# Fitting a nanobody to a winged helix-turn-helix domain

A binder at this site must hold a mostly helical surface where exposed charges and amides lie among hydrophobic side chains. Covering the hydrophobic groups can pay, but covering a polar group costs energy unless a new partner replaces its water. The target is a winged helix-turn-helix domain-containing protein from Fibrobacter. All structures and binding outcomes here come from computer prediction, not measurement.

Target sequence: MKVSDFPSQIVEDVFKALKQNRKAKYSWIQDNLGVSESTVLRAINDLKKMGYINSEHSKIKGEWQLLK

Starting nanobody: QVQLQESGGGLVQAGGSLRLSCAASERNDSIRVLGWFRQGPGKEREFAAAISWIIGRTYYADSVKGRFTISRDNDKNTVYLQMNSLKPDDTAVYYCAATTRGPGRRPYRPSDYNYWGQGTQVTVSS

In silico complex, binder last:
Amino acid sequence: MKVSDFPSQIVEDVFKALKQNRKAKYSWIQDNLGVSESTVLRAINDLKKMGYINSEHSKIKGEWQLLK
Amino acid sequence: QVQLQESGGGLVQAGGSLRLSCAASERNDSIRVLGWFRQGPGKEREFAAAISWIIGRTYYADSVKGRFTISRDNDKNTVYLQMNSLKPDDTAVYYCAATTRGPGRRPYRPSDYNYWGQGTQVTVSS
Repeated sequence: MKVSDFPSQIVEDVFKALKQNRKAKYSWIQDNLGVSESTVLRAINDLKKMGYINSEHSKIKGEWQLLK
Repeated sequence: QVQLQESGGGLVQAGGSLRLSCAASERNDSIRVLGWFRQGPGKEREFAAAISWIIGRTYYADSVKGRFTISRDNDKNTVYLQMNSLKPDDTAVYYCAATTRGPGRRPYRPSDYNYWGQGTQVTVSS
């Protein structure tokens, strides 16, 4: 088992969810992962800081912009 | 409304392998987790393996790690359990189960699953 590049499993799982649904709303992520809105928001912030999603234009045309 | 059908059970010698399948109904876009539970003679039903439907994260009981592999085929709404290096203690009725709740609550408890199959017998002889 290799060491994850993500600070937690939930941050990694949120990124995987965005890859599956580029139009995901926060509620969709909450329901599919079984986590709170605040948990989703913190994970999104971490992904922006790490450069996995665009920090200034996280959604353009209703889709998440994934950088890695 | 989700219907689950297991297949692939049978009799096998210790050290052998079996592959279980669980087909879910076409209406499974609300399913968040599919998993396998097993119940041995005189024992309580226990968790074996599960997979998060959307992201593919897998979960295993310690007793099966390294020997069992859960996988999915999204096109067929089917989950598989590849069971290798089987032991007599693996003898059980294996149940496919599904839930509409996300795995943020660990997927180990039978009470968290909404839908259950009828079960398929796996018997491992010494």

Residues are numbered sequentially along each chain, not by an antibody scheme. The nanobody reaches the target through its binding loops, CDR1, CDR2 and CDR3. Each design is made from and compared with the working design, the best so far.

## 1. Position 100

Q: Does T to P at position 100 leave predicted affinity intact?

A: No, predicted affinity actually increases, and this becomes the working design. Neither residue makes steady target contact from this CDR3 position, though the binder's R32 now also rests against target D31. Proline restricts the backbone and may steady the loop.

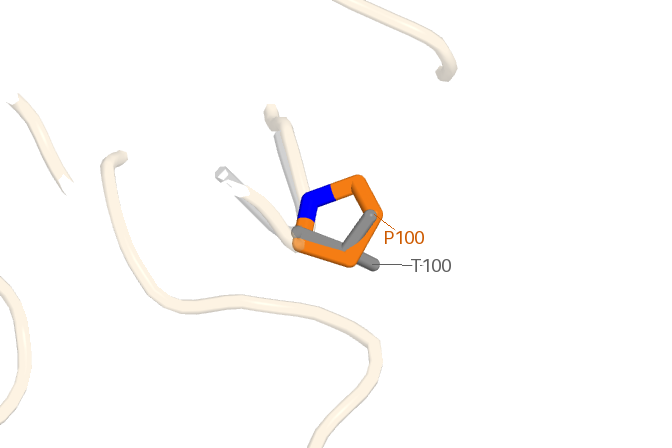
T to P at position 100, with no target residue near enough to draw; close-ups show old side chains in gray, new ones in orange and target residues in blue. Throughout, dashed lines are the polar contacts of just the one model drawn; the text follows the consensus of the predictions, so the two can differ.

## 2. Position 55

Q: What is the call on I to A at position 55: keep, cut or indifferent?

A: Cut; predicted binding worsens sharply. In CDR2, I55 lies against target D13, K16, A17 and L33, whereas the alanine variant cannot be placed reliably. A methyl group probably leaves too much of that patch uncovered.

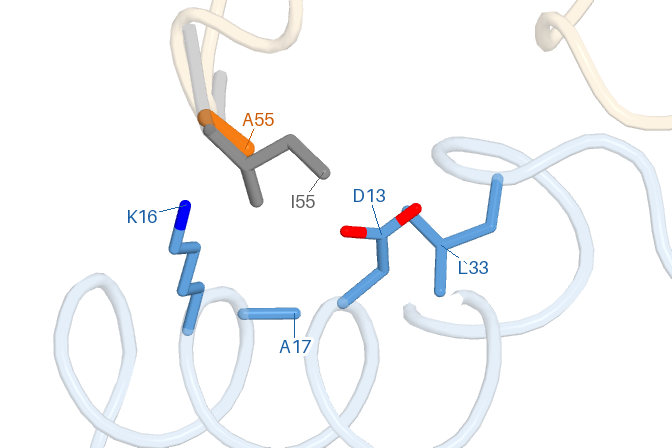
I to A at position 55, overlaid on the earlier pose, with target D13, K16, A17 and L33.

## 3. Positions 32, 55 and 57

Q: With R to G at position 32, I to L at position 55 and R to K at position 57, does the nanobody hold on more tightly?

A: Seemingly not; its predicted grip loosens greatly, and no trustworthy pose emerges. In the working design, R32 of CDR1 hydrogen-bonds to target N32, I55 covers its patch, and R57 of CDR2 forms salt bridges with target E12 and D13. All are altered together, so the blame cannot be assigned.

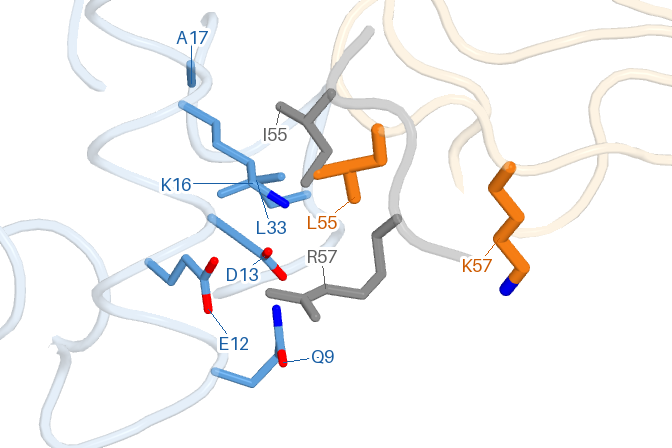
I to L at position 55 and R to K at position 57, with target Q9, E12, D13, K16, A17 and L33.

## 4. Positions 54, 102 and 104

Q: Do I to Q at position 54, G to S at position 102 and G to D at position 104 favour or disfavour binding?

A: They strongly disfavour predicted binding, leaving the pose uncertain. I54 in CDR2 normally leans on target Q20, W28 and N32. In CDR3, G102 skims target D31 through G34, and G104 makes a backbone hydrogen bond with L33. Polar replacements may be costly here, but none is tested alone.

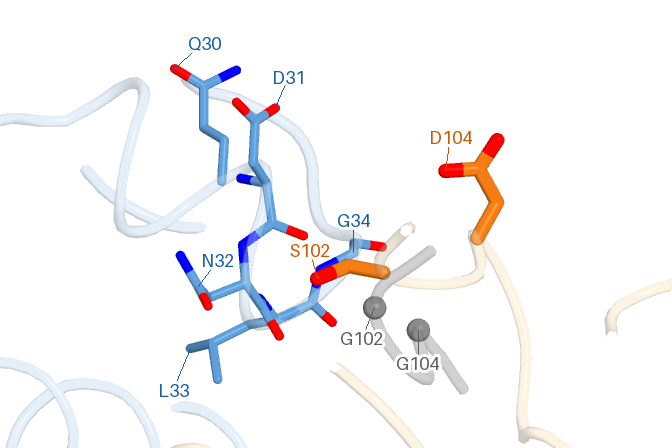
G to S at position 102 and G to D at position 104, overlaid on the earlier pose, with target Q30 through G34.

## 5. Positions 32 and 99

Q: Do R to K at position 32 and T to A at position 99 leave binding unchanged?

A: No, predicted binding goes up, and both join the working design. K32 still lies against target D31 and N32, without arginine's hydrogen bond, while position 99 stays off the interface. The binder's G102 gains a backbone hydrogen bond with D31, R57 settles against target D13, and P103 eases off target L33. The new bond may explain the gain, but neither substitution can be credited separately.

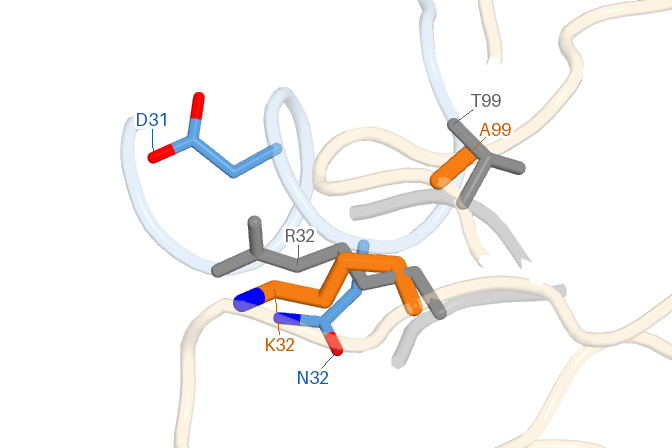
R to K at position 32 and T to A at position 99, with target D31 and N32.

## 6. Positions 32, 101 and 102

Q: Is affinity intact after K to Q at position 32, R to H at position 101 and G to R at position 102?

A: No, predicted affinity drops steeply, and no dependable pose remains. Beforehand, K32, R101 and G102 all meet target D31, by packing, a salt bridge and a backbone bond respectively. Moving charges and adding bulk around this acid may disrupt the fit, though the individual effects are unknown.

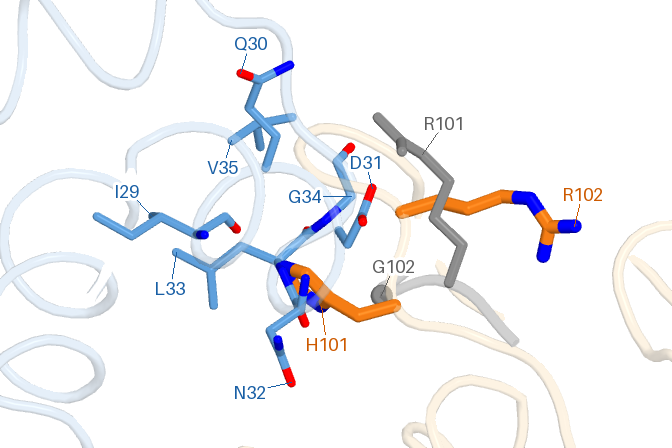
R to H at position 101 and G to R at position 102, overlaid on the earlier pose, with target I29 through V35.

## 7. Position 54

Q: Keep, cut or indifferent: I to L at position 54?

A: Indifferent; predicted binding is essentially flat, so isoleucine stays. Leucine still covers target Q20, W28 and N32, adding contact with A17 and a backbone hydrogen bond to Q20. Its neighbour I55, however, lets go of target A17 and L33. The gains and losses plausibly cancel.

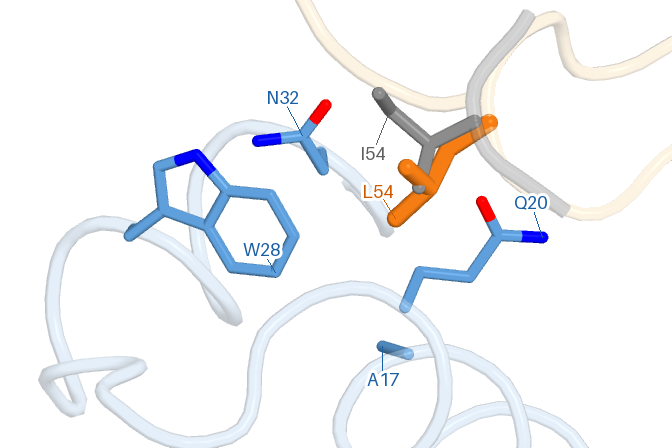
I to L at position 54, with target A17, Q20, W28 and N32.

## 8. Position 101

Q: Does the variant with R to K at position 101 hold the target more tightly?

A: Seemingly not; its predicted grip stays similar, and arginine remains. R101 rests on target D31 and G34, forms a salt bridge with D31 and hydrogen-bonds to the V35 backbone. Lysine only grazes D31, so those contacts apparently contribute little.

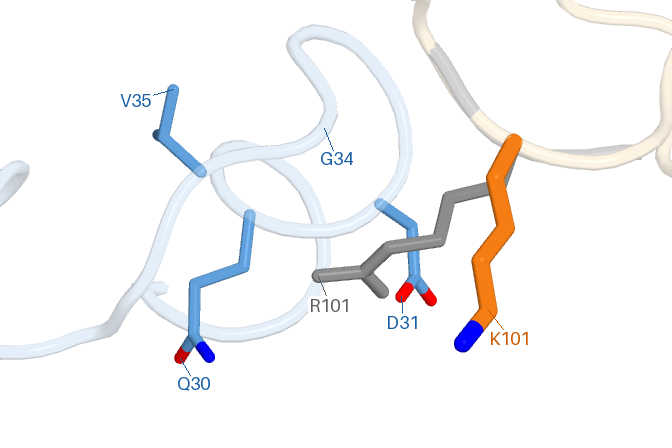
R to K at position 101, with target Q30, D31, G34 and V35.

## 9. Position 102

Q: Does G to A at position 102 favour or disfavour binding?

A: It heavily disfavours predicted binding. Alanine touches target L33 but loses glycine's backbone bond with D31. The binder's G104 also loses its bond with L33, and R57 packs less closely at target D13. Even a methyl group seems to displace the loop, consistent with the earlier setbacks involving serine and arginine here.

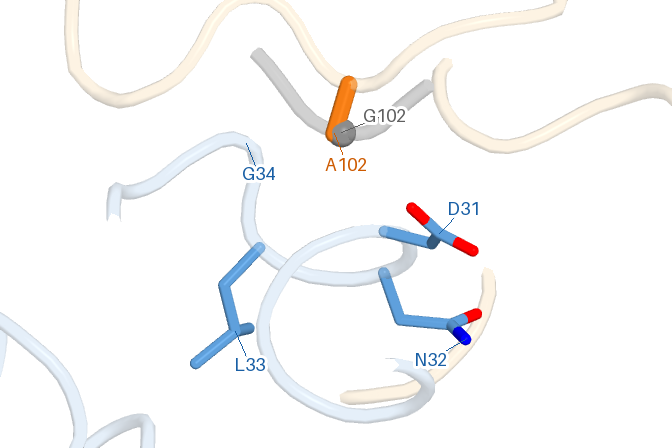
G to A at position 102, with target D31, N32, L33 and G34.

## 10. Positions 55 and 103

Q: Is binding unchanged by I to L at position 55 and P to I at position 103?

A: No, predicted binding goes far down. L55 misses target A17, while position 103 remains marginal. The binder's I54 trades packing on target Q20 for a backbone bond, and R57 loses its salt bridge to target E12. Leucine's different branching may fit poorly, but the other substitution could also be responsible.

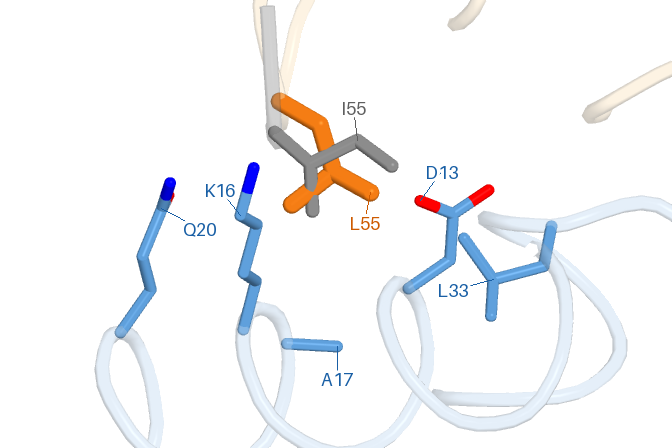
I to L at position 55, with target D13, K16, A17, Q20 and L33.

## 11. Position 57

Q: Does R to Y at position 57 preserve affinity?

A: No, predicted affinity falls drastically, and the complex cannot be modelled with confidence. Arginine lies along target Q9 and pairs with E12 and D13, despite the like charge of nearby K16. Neutral tyrosine cannot form salt bridges, which likely accounts for much of the loss.

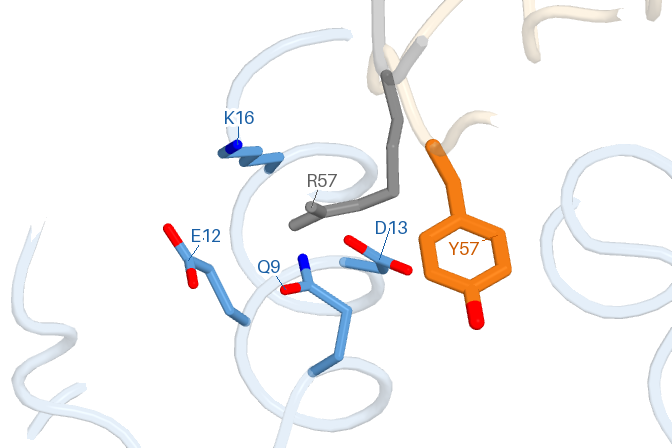
R to Y at position 57, with target Q9, E12, D13 and K16.

## 12. Position 52

Q: What is the verdict on S to L at position 52: keep, cut or indifferent?

A: Keep; predicted binding improves, giving a new working design. Serine in this CDR2 position has no lasting target contact, whereas leucine brushes target N32 and L33, and the binder's I55 slips off L33. Leucine may fill space at the interface edge, though such light contact explains little.

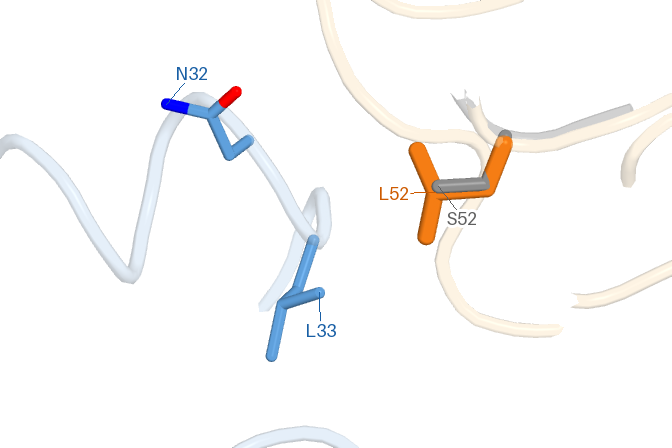
S to L at position 52, with target N32 and L33.

## 13. Position 57

Q: Does R to K at position 57 tighten the hold on the target?

A: Seemingly not; the predicted grip loosens, so arginine stays. Lysine lies against target Q9 and D13 and keeps the D13 salt bridge, but loses the one to E12. Charge alone seems insufficient, perhaps because arginine's broad guanidinium group spans the acids better.

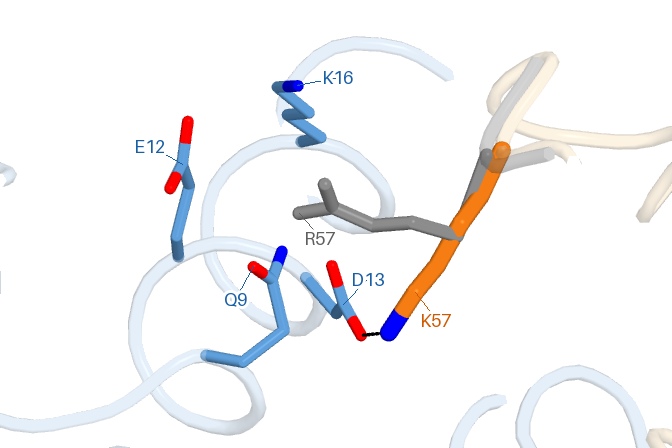
R to K at position 57, with target Q9, E12, D13 and K16.

## 14. Position 101

Q: With L52 in place, does R to K at position 101 favour or disfavour binding?

A: It is predicted to do neither, and the working design stands. Lysine gives up arginine's packing on target D31 and G34 and its salt bridge, retaining only a faint touch on D31. That bridge again appears dispensable, perhaps because water competes for it.

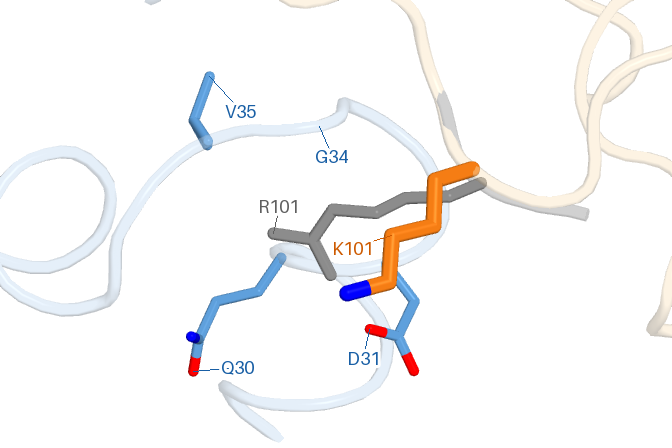
R to K at position 101, with target Q30, D31, G34 and V35.

## 15. Position 59

Q: Does Y to L at position 59 leave binding unchanged?

A: Yes, predicted binding is about the same, and tyrosine is retained. From CDR2, Y59 only skirts target Q9, and leucine makes no steady contact, although the binder's L52 now settles on target L33. Position 59 looks peripheral.

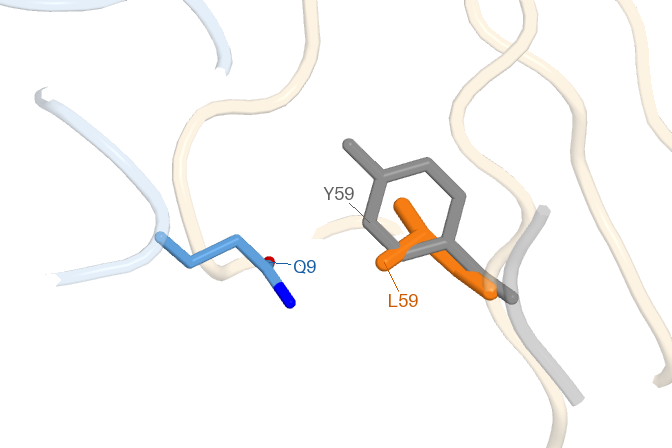
Y to L at position 59, with target Q9.

## 16. Positions 103 and 104

Q: Is affinity intact with P to E at position 103 and G to L at position 104?

A: No, predicted affinity drops a long way. Like proline, E103 scarcely meets the target. L104 rests on target L33 but loses glycine's backbone bond to it. That loss may matter, as may bringing a negative charge toward a site containing acids, and the substitutions cannot be separated.

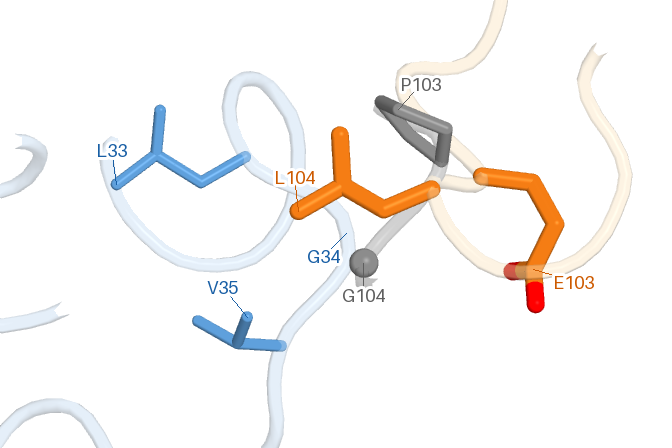
P to E at position 103 and G to L at position 104, with target L33, G34 and V35.

## 17. Positions 103, 104 and 108

Q: Keep, cut or indifferent: P to V at position 103, G to Y at position 104 and Y to E at position 108?

A: Keep; predicted binding improves, and all three enter the working design. V103 gains a backbone hydrogen bond with target L33, and Y104 preserves the one glycine made. The tyrosine also lies against target I10, D13, L33 and V35, hydrogen-bonding to D13 and the backbone of Q9 and I10. Position 108 stays off the interface.

The binder's L52 and I55 close onto L33, while R57 loses its E12 bridge and its proximity to K16. A ring tipped with a hydroxyl suits this mixed surface and may drive the gain, but it is not tested alone.

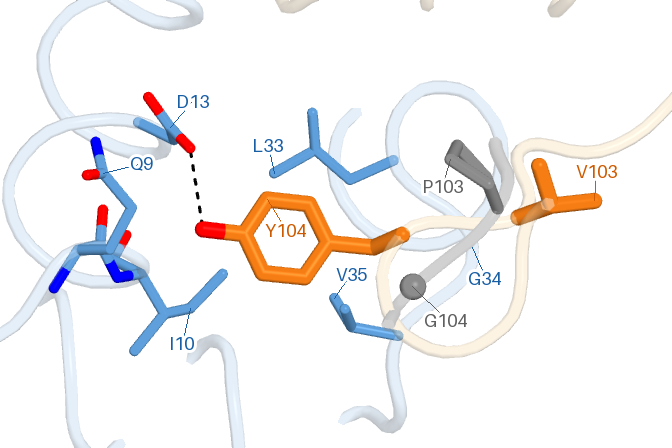
P to V at position 103 and G to Y at position 104, with target Q9, I10, D13, L33, G34 and V35.

## The resulting nanobody

Design 17 is the best overall. Its predicted binding is far better than at the start, and its modelled interface is moderately confident.

Final sequence: QVQLQESGGGLVQAGGSLRLSCAASERNDSIKVLGWFRQGPGKEREFAAAILWIIGRTYYADSVKGRFTISRDNDKNTVYLQMNSLKPDDTAVYYCAAAPRGVYRRPERPSDYNYWGQGTQVTVSS

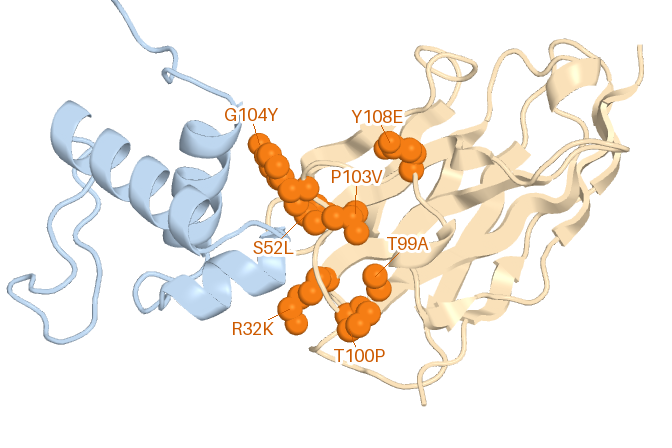
The final complex, with the target pale blue, the binder pale orange and side chains that differ from the start as orange spheres.

## What this target wants

The predictions favour hydrophobic side chains in CDR2: leucine at 52 against target L33, isoleucine or leucine at 54 over W28, and isoleucine at 55 across D13, K16, A17 and L33. They favour arginine at 57, paired with target D13, and accommodate lysine at 32 beside target D31 and N32.

In CDR3, they favour proline at 100, glycine at 102, and backbone hydrogen bonds to target D31 and L33. The best design combines V103 with Y104, which supplies both packing and hydrogen bonds. Position 101 accepts arginine or lysine, and 59 accepts tyrosine or leucine.

The predictions argue against shrinking I55, replacing R57, adding a side chain at 102, or gaining packing in CDR3 at the expense of its backbone bonds.